# Editing an antibody against a type I restriction-modification methyltransferase

A loop tyrosine of the target lay between the antibody's two chains, touched by both. The target was the methyltransferase subunit of a type I restriction-modification system from Eubacteriales, possibly a single domain of it.

Target sequence: MIRLLNVKKIDNLIVGNYCYEDKKDVGSFRYNIETDSYESVRYNAQDEKYNAAYGFGRIIQLLRQMVEYNTFPDHMVYMWY

Starting antibody Fv: VH: EVQLVESGGGLVKPGGSLRLSCAASGFTVYDYSMNWVRQAPGKGLEWVSYIKTYSSTTYYADTVKGRFTISRDNAKNSLYLQMNSLRAEDTAVYYCARLDADFNVWGQGTTVTVSS VL: DIVMTQSPDSLAVSLGERATINCKSSQSLYLSDLQKNALTWFQQKPGQPPKLLIYWASNRASGVPDRFSGSGSGTDFTLTISSLQAEDVAVYYCQNMHEHPRTFGQGTKLEIK

The predicted pose of the binder on its target:
């Protein structure tokens, strides 16, 4: 499960936090809608510990959905099952 | 939509060098962790190298460490593999790959042949 | 390095029958902080790049038929094809996603009997 938290749109940016499962340890992102890319990323503890970026491929798809539907909820959940 | 296209493979003598390129379209390379994976003729897959998204962190297979260098160029939206001190056992099809947990993008591969 | 060992190296299965492929890792692939087994299964047909089948040991990737299933945990994992179809003829690989190097198993060639 991937959780997006504290999500908000500021001009051409979507900013927020991400975490995995029920973990309180969050990463952060600043996503630019116009360029369709992250301006900055701070990994969560799991992605740092395992030297991975397990969830970023899915997070950007969720942000693209927010843009497509012009809806920017402050919280979103994606189930890895 | 999303695509990876490798180039720069060819025939090279042992001890020589090649630079492989991987052009991405439909996504920004810097936004994703990227990999090189190779497959020798008639053999299995071998992971070669990794570069972490939004980081300078890299990893290499022991078989290529010190000889190969992964890099990316954000302006050209491309991934590279610089291969030095090539050996016969480096002969393979080289794939550029985006290997997210639940989603992959693979190129078609480019062939490197190291032979006298 | 984590060594990934598949068995068998090859098998032949009749159409409509069950195919079972095993993968064993030399170390646990369990990520305790994520509560997930970091094992991925791929399918590779001749002249093509690998295709993602299963991630986190048991999750089907998008577009993968439900006859494919993954199971196991820790060091022992299984890919099952419940009813073999002609298009399932391929080489199957497991991959360690726990740590670098992200090692592959040697592959299992699946043929129609």
């Amino acid at each position: 499960m991937i959780r997006l938290l504290n999500v908000k749109k500021i001009d051409n940016l979507i900013v927020g936090n991400y975490c995995y499962e029920d973990k309180k340890d969050v990463g952060s992102f600043r996503y630019n809608i116009e360029t369709d890319s992250y301006e900055s990323v701070r990994y969560n503890a799991q992605d740092e510990k395992y030297n991975a970026a397990y969830g970023f491929g899915r997070i950007i798809q969720l942000l693209r959905q927010m843009v497509e539907y012009n809806t920017f909820p402050d919280h979103m959940v994606y189930m890895w099952y | 939509e999303v695509q990876l296209v490798e180039s720069g493979g060819g025939l090279v003598k042992p001890g020589g060098s090649l630079r492989l390129s991987c052009a991405a379209s439909g996504f920004t390379v810097y936004d994703y962790s990227m990999n090189w994976v190779r497959q020798a003729p008639g053999k299995g897959l071998e992971w070669v190298s990794y570069i972490k998204t939004y980081s300078s962190t890299t990893y290499y297979a022991d078989t290529v460490k010190g000889r190969f260098t992964i890099s990316r160029d954000n302006a050209k939206n491309s991934l590279y593999l610089q291969m030095n001190s090539l050996r016969a056992e480096d002969t393979a099809v080289y794939y550029c790959a985006r290997l997210d947990a639940d989603f992959n993008v693979w190129g078609q591969g480019t062939t490197v042949t190291v032979s006298s | 390095d984590i060594v990934m060992t598949q068995s068998p190296d090859s098998l032949a299965v009749s159409l409509g029958e069950r195919a079972t492929i095993n993968c064993k890792s030399s170390q646990s692939l369990y990520l305790s902080d994520l509560q997930k087994n970091a094992l991925t299964w791929f399918q590779q047909k001749p002249g093509q790049p690998p295709k993602l089948l299963i991630y986190w040991a048991s999750n089907r990737a998008s577009g993968v038929p439900d006859r494919f299933s993954g199971s196991g945990s820790g060091t022992d994992f299984t890919l099952t094809i419940s009813s073999l179809q002609a298009e399932d003829v391929a080489v199957y690989y497991c991959q360690n996603m726990h740590e670098h190097p992200r090692t592959f198993g040697q592959g299992t060639k699946l043929e129609i009997k």

That tyrosine was target Y54, with numbering running sequentially along each chain shown. All structures and binding outcomes here came from computation, and none was measured. Each design was made from the parent sequence, the best up to that point, and its edits were dropped unless described as kept.

## 1. Heavy-chain T53L + D102N + light-chain N59T

The heavy-chain T53 backbone hydrogen-bonded to target Y43, heavy-chain D102 formed a salt bridge with target R58, and light-chain N59 grazed target W80. The design was predicted to bind far worse. It could not be placed reliably, so the lost charge was only one possible cause.

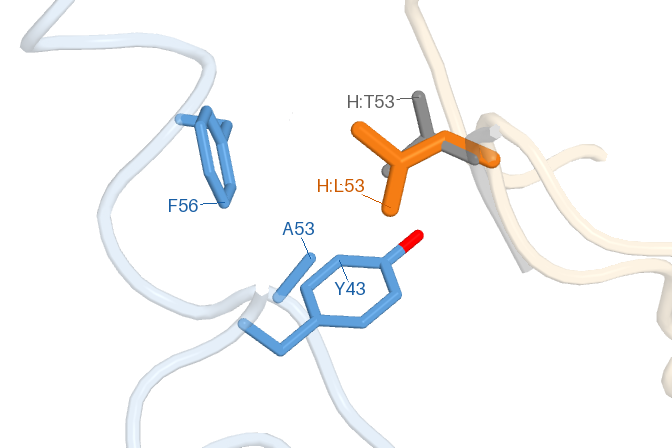
Heavy-chain T53L, with the old side chain gray, the new one orange, and target Y43, A53 and F56 blue. In every panel, a dashed line is a polar contact in that particular model; the text goes by what most predictions agree on, which may be fewer bonds.

## 2. Heavy-chain D31M + light-chain S32Y + L34V

Heavy-chain D31 hydrogen-bonded to the target Y38 backbone. Light-chain S32 made little contact, while light-chain L34 rested against target Y20, Q46 and Y54. These edits were expected to hurt badly. No dependable complex emerged, though methionine could not have reproduced the aspartate's hydrogen bond.

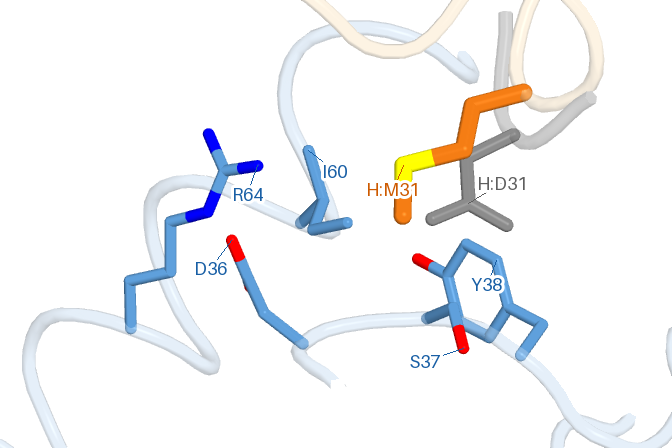
Heavy-chain D31M with target S37, Y38 and I60.

## 3. Heavy-chain Y32A + A101V + D102Y

In the heavy chain, Y32 lay against target G57 and I60, A101 touched target Y54 and W80, and D102 paired with target R58. Predicted binding diminished sharply. The placement was uncertain, but losing a ring and a salt bridge offered a plausible explanation.

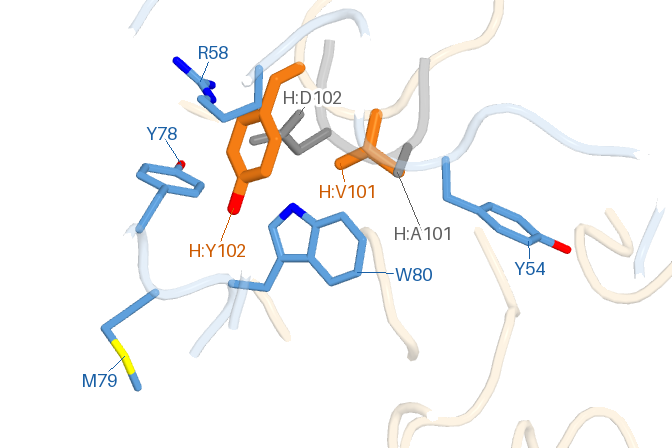
Heavy-chain D102Y + A101V, laid onto the parent pose beside target Y54, R58 and W80.

## 4. Heavy-chain Y50W + Y59D + light-chain L34Q

Both heavy-chain tyrosines hydrogen-bonded to target N51, and light-chain L34 sat against target Y20 and Y54. The design was far inferior by the score. Its structure was unresolved, although removing both hydroxyls or putting an amide among aromatic rings may have been costly.

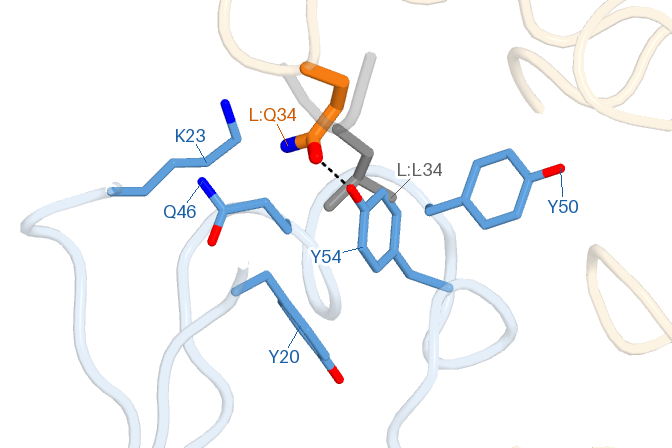
Light-chain L34Q with target Y20, Q46 and Y54.

## 5. Heavy-chain T53L + light-chain S32P

Heavy-chain T53 leaned on target Y43, and light-chain S32 brushed target K23 and Y50. The pair was predicted to impair binding. Without a trustworthy pose, crowding by leucine could not be distinguished from loop strain caused by proline.

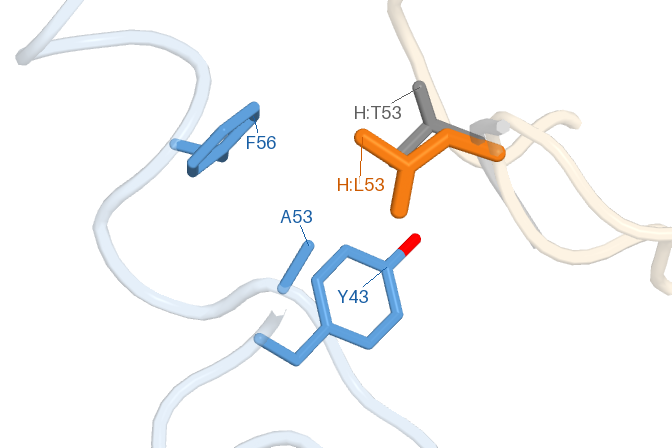
Heavy-chain T53L beside target Y43, A53 and F56.

## 6. Heavy-chain S55T + Y59S + A101V

In the heavy chain, S55 had no consistent partner, Y59 hydrogen-bonded to target N51, and A101 touched target Y54 and W80. The edits were predicted to improve binding, and all were kept in the new parent sequence.

Heavy-chain T55 and S59 only grazed target Y43 and N51, respectively, while heavy-chain V101 pressed on target Y54. Heavy-chain K52 gained a hydrogen bond to the target A52 backbone, and light-chain H100 settled against target N51, though light-chain D33 lost its bond to target K23. The target loop may have seated more snugly, but no single edit could be credited. Valine's success in this company suggested that the other edits had burdened design 3.

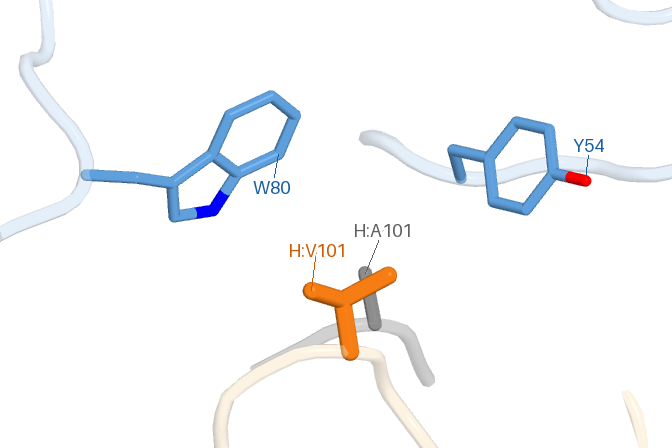
Heavy-chain A101V with target Y54 and W80.

## 7. Light-chain D33L + R102G

Light-chain D33 made a salt bridge with target K49 and a hydrogen bond with target Y50, while light-chain R102 skimmed the region around target N51. Predicted binding was about unchanged, and the parent sequence stayed. The antibody shifted, placing light-chain L33 against target Q61, L62, Q65 and Y78 and leaving light-chain G102 unengaged. New packing may have offset the lost polar bonds.

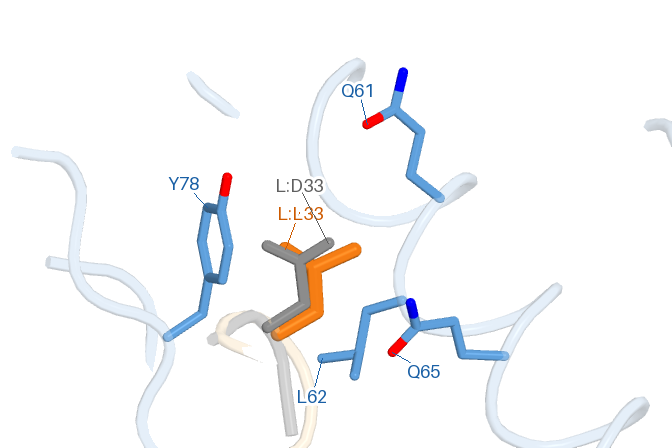
Light-chain D33L with target Q61, L62, Q65 and Y78, the parent laid onto the new pose.

## 8. Heavy-chain Y50Q + D100S + light-chain L34Y

Heavy-chain Y50 lightly touched target N51, heavy-chain D100 met target G57, and light-chain L34 nestled among target Y20, Y50 and Y54. The combination was expected to hurt greatly. No reliable pose was found, and tyrosine may have been too large for the leucine's space.

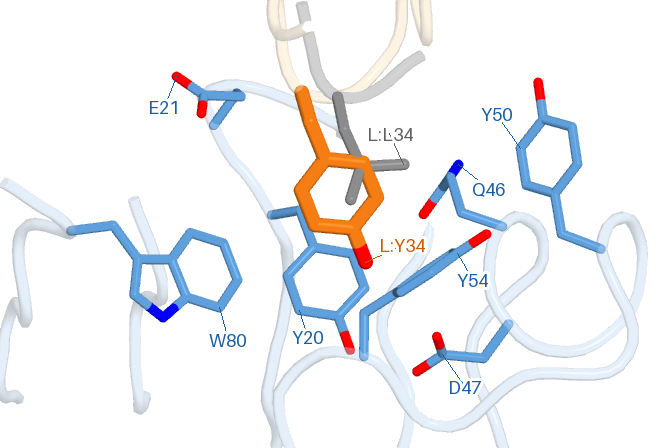
Light-chain L34Y, laid onto the parent pose among target Y20, Y50 and Y54.

## 9. Heavy-chain Y54T + light-chain H98K

Heavy-chain Y54 lay along target Y38 through V41 and hydrogen-bonded to the target E39 backbone. Light-chain H98 scarcely reached target Y50 and Y54. This design was predicted to bind better, and both edits were kept in the parent sequence.

Heavy-chain T54 still touched target Y38 and V41, and light-chain K98 now lay against target Y50, although heavy-chain K52 stopped packing against target N51. A compact threonine may have suited the strand, or lysine's long chain the aromatic ring, but the two were never tested separately.

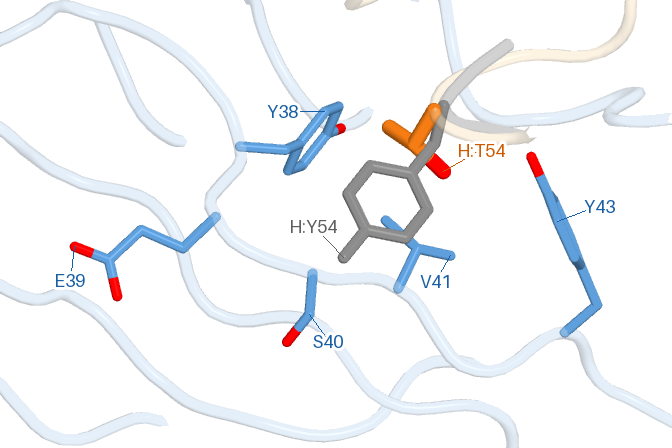
Heavy-chain Y54T with target Y38, E39, S40 and V41.

## 10. Light-chain D33V + W56N + R102W

In the light chain, D33 paired with target K49, W56 rested on target Y54 and W80, and R102 hydrogen-bonded to the target Y50 backbone. The edits were predicted to diminish binding severely. The complex was ill-defined, perhaps because polar bonds and aromatic packing were removed together.

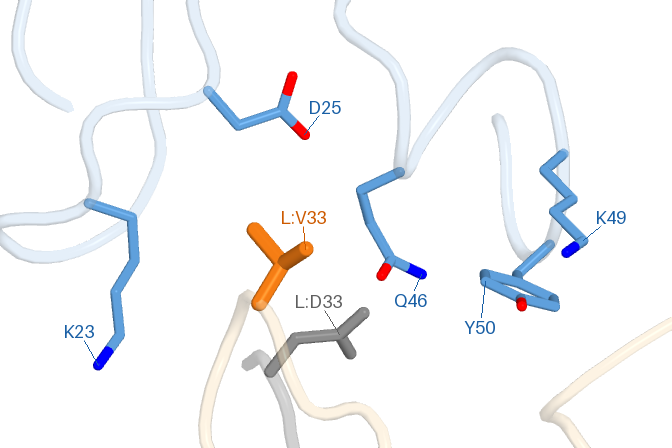
Light-chain D33V with target Q46, K49 and Y50.

## 11. Light-chain D33L + N59M

Light-chain D33 held target K49 and Y50, while light-chain N59 hydrogen-bonded to the target W80 backbone and touched target Y81. By the score, the design was far inferior. In a changed pose, light-chain L33 met target Q61, L62 and Q65, and light-chain M59 had no stable partner. Design 7 had carried the same leucine without a net cost, so the accompanying edit or the newer parent sequence probably mattered.

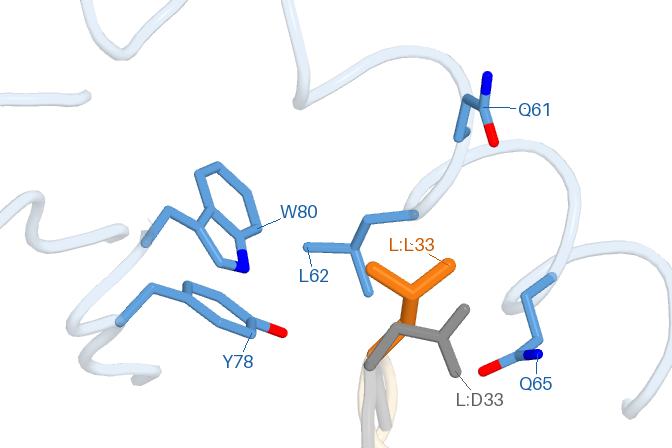
Light-chain D33L with target Q61, L62, Q65 and Y78, the parent overlaid on the new pose.

## 12. Heavy-chain Y50W + light-chain L34S

Heavy-chain Y50 hydrogen-bonded to the target N51 backbone, and light-chain L34 contacted target Y20, Q46 and Y54. Much worse binding was predicted. No convincing arrangement emerged. Serine may have left a hydrophobic gap, or tryptophan may have crowded the target loop.

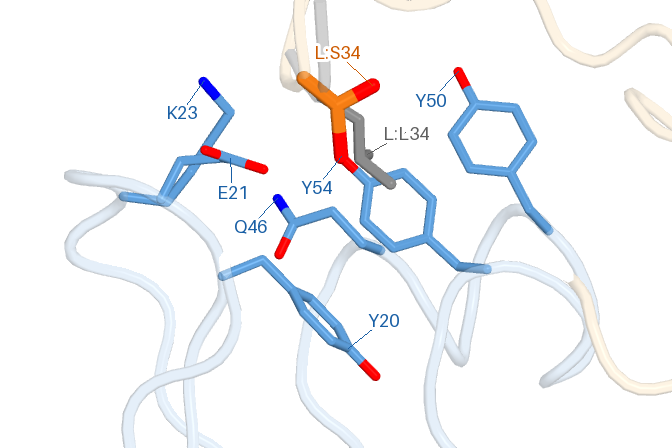
Light-chain L34S with target Y20, Q46 and Y54.

## 13. Heavy-chain T53I + T54S + light-chain K36T

Heavy-chain T53 bonded through its backbone to target Y43 and touched target F56. Heavy-chain T54 met target Y38 and V41, and light-chain K36 grazed target E21. The edits were predicted to impair binding greatly.

Heavy-chain I53 touched target Y43 without the hydrogen bond, heavy-chain S54 hardly reached target V41, and heavy-chain Y50 lost its bond to target N51. Together these changes suggested a looser fit of CDR-H2.

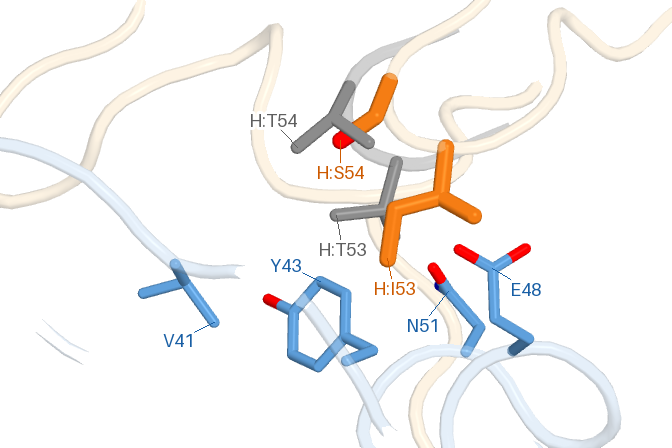
Heavy-chain T53I + T54S with target V41, Y43 and N51, the parent laid onto the new pose.

## 14. Heavy-chain D31Y + T55V + light-chain K36I

Heavy-chain D31 hydrogen-bonded to target S37 and the target Y38 backbone, whereas heavy-chain T55 and light-chain K36 made only glancing contacts. The design was predicted to bind far worse. Heavy-chain Y31 lay on target E39 and S40 without those bonds, the other edited residues were disengaged, and heavy-chain K52 lost its bond to target D47. Losing the aspartate's hold on the strand seemed a likely contributor.

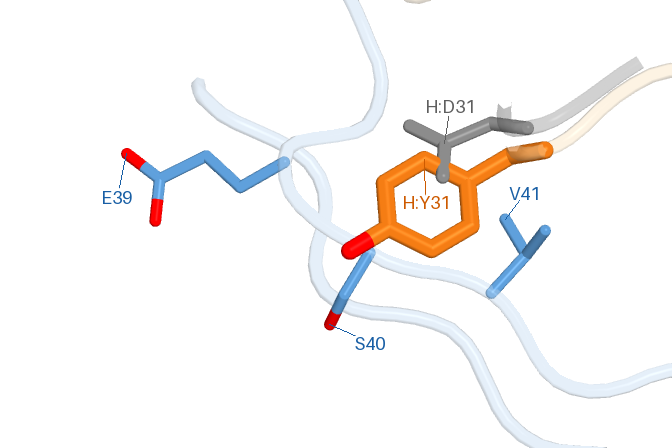
Heavy-chain D31Y with target E39, S40 and V41, the parent overlaid on the new pose.

## 15. Heavy-chain Y30M + D102W + light-chain L31M

Heavy-chain Y30 touched target Y38, heavy-chain D102 paired with target R58, and light-chain L31 leaned on target Y50 and Y54. These edits were expected to hurt severely. The pose was uncertain, but as in designs 1 and 3, removing the arginine's acidic partner may have contributed.

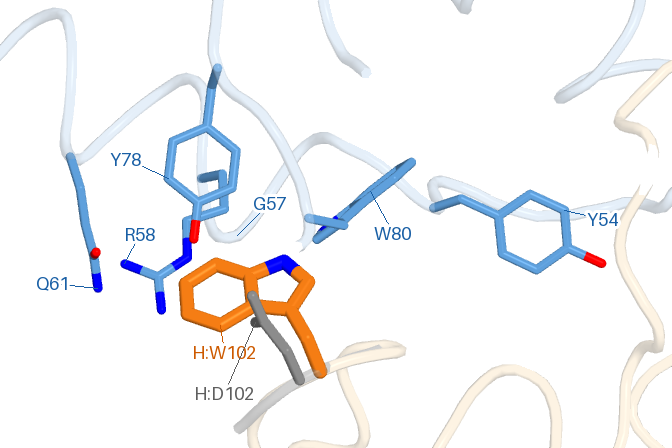
Heavy-chain D102W, laid onto the parent pose near target R58, Y78 and W80.

## 16. Light-chain D33W + N59Y

Light-chain D33 engaged target K49 and Y50, and light-chain N59 contacted target W80 and Y81. Predicted binding diminished steeply. The antibody moved, with light-chain W33 on a patch including target L62, M66 and Y69, and light-chain Y59 out of steady contact. That hydrophobic patch apparently did not make up for the original arrangement.

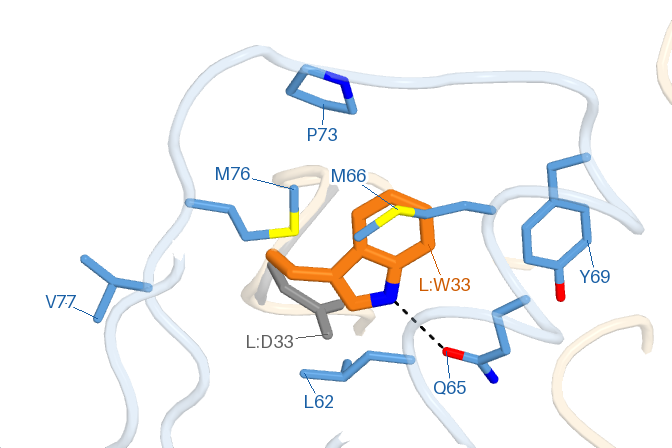
Light-chain D33W with target L62, Q65, M66 and Y69, the parent laid onto the new pose.

## 17. Heavy-chain Y30L + light-chain L31P

Heavy-chain Y30 rested on target Y38, and light-chain L31 on target Y50 and Y54. The pair was far inferior by the score. No reliable contacts were available to explain this, though proline may have distorted CDR-L1.

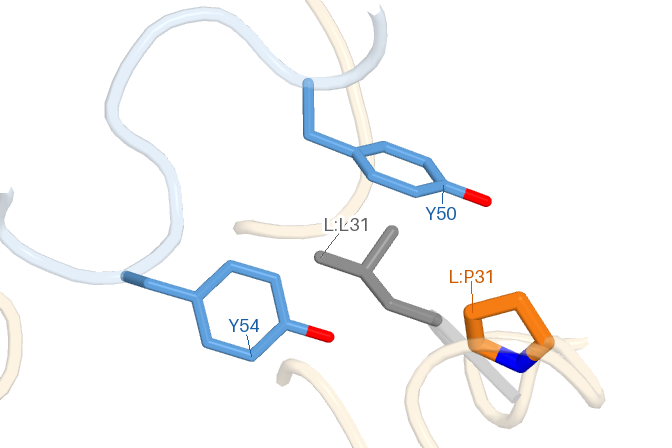
Light-chain L31P with target Y50 and Y54.

## The resulting antibody

Design 9 was the best overall and was predicted to bind far better than the start, with a confidently modelled interface. It carried heavy-chain Y54T + S55T + Y59S + A101V and light-chain H98K.

Final sequence: VH: EVQLVESGGGLVKPGGSLRLSCAASGFTVYDYSMNWVRQAPGKGLEWVSYIKTTTSTTSYADTVKGRFTISRDNAKNSLYLQMNSLRAEDTAVYYCARLDVDFNVWGQGTTVTVSS VL: DIVMTQSPDSLAVSLGERATINCKSSQSLYLSDLQKNALTWFQQKPGQPPKLLIYWASNRASGVPDRFSGSGSGTDFTLTISSLQAEDVAVYYCQNMKEHPRTFGQGTKLEIK

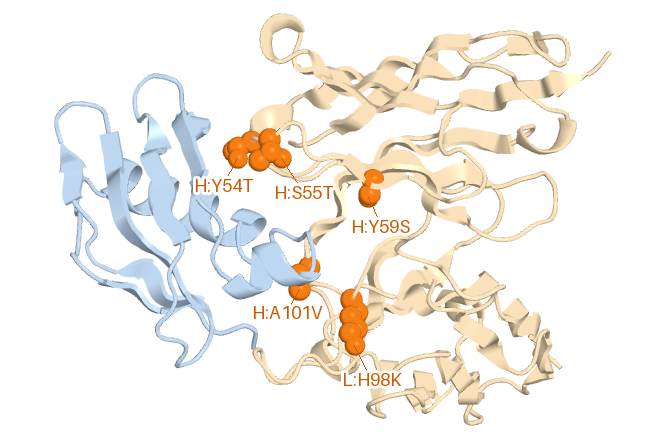
The final complex, with the target pale blue, the binder pale orange, and side chains that differ from the start as orange spheres.

## What this target wants

The predictions favored hydrophobic side chains around target Y54: light-chain L31, L34 and W56, and heavy-chain V101. They also favored aspartates at the surrounding polar sites, with heavy-chain D31 at target S37 and Y38, heavy-chain D102 at target R58, and light-chain D33 at target K49. Compact threonines were preferred at heavy-chain 53 and 54, alongside heavy-chain Y50 bonding to target N51 and light-chain K98 lying against target Y50.

Designs that removed heavy-chain D31 or D102, enlarged heavy-chain T53, or replaced heavy-chain Y50 or light-chain L31 or L34 were all predicted to bind worse. Hydrophobic replacements for light-chain D33 moved or unsettled the pose without any predicted gain. Because edits always came in groups, each of these preferences remained an inference.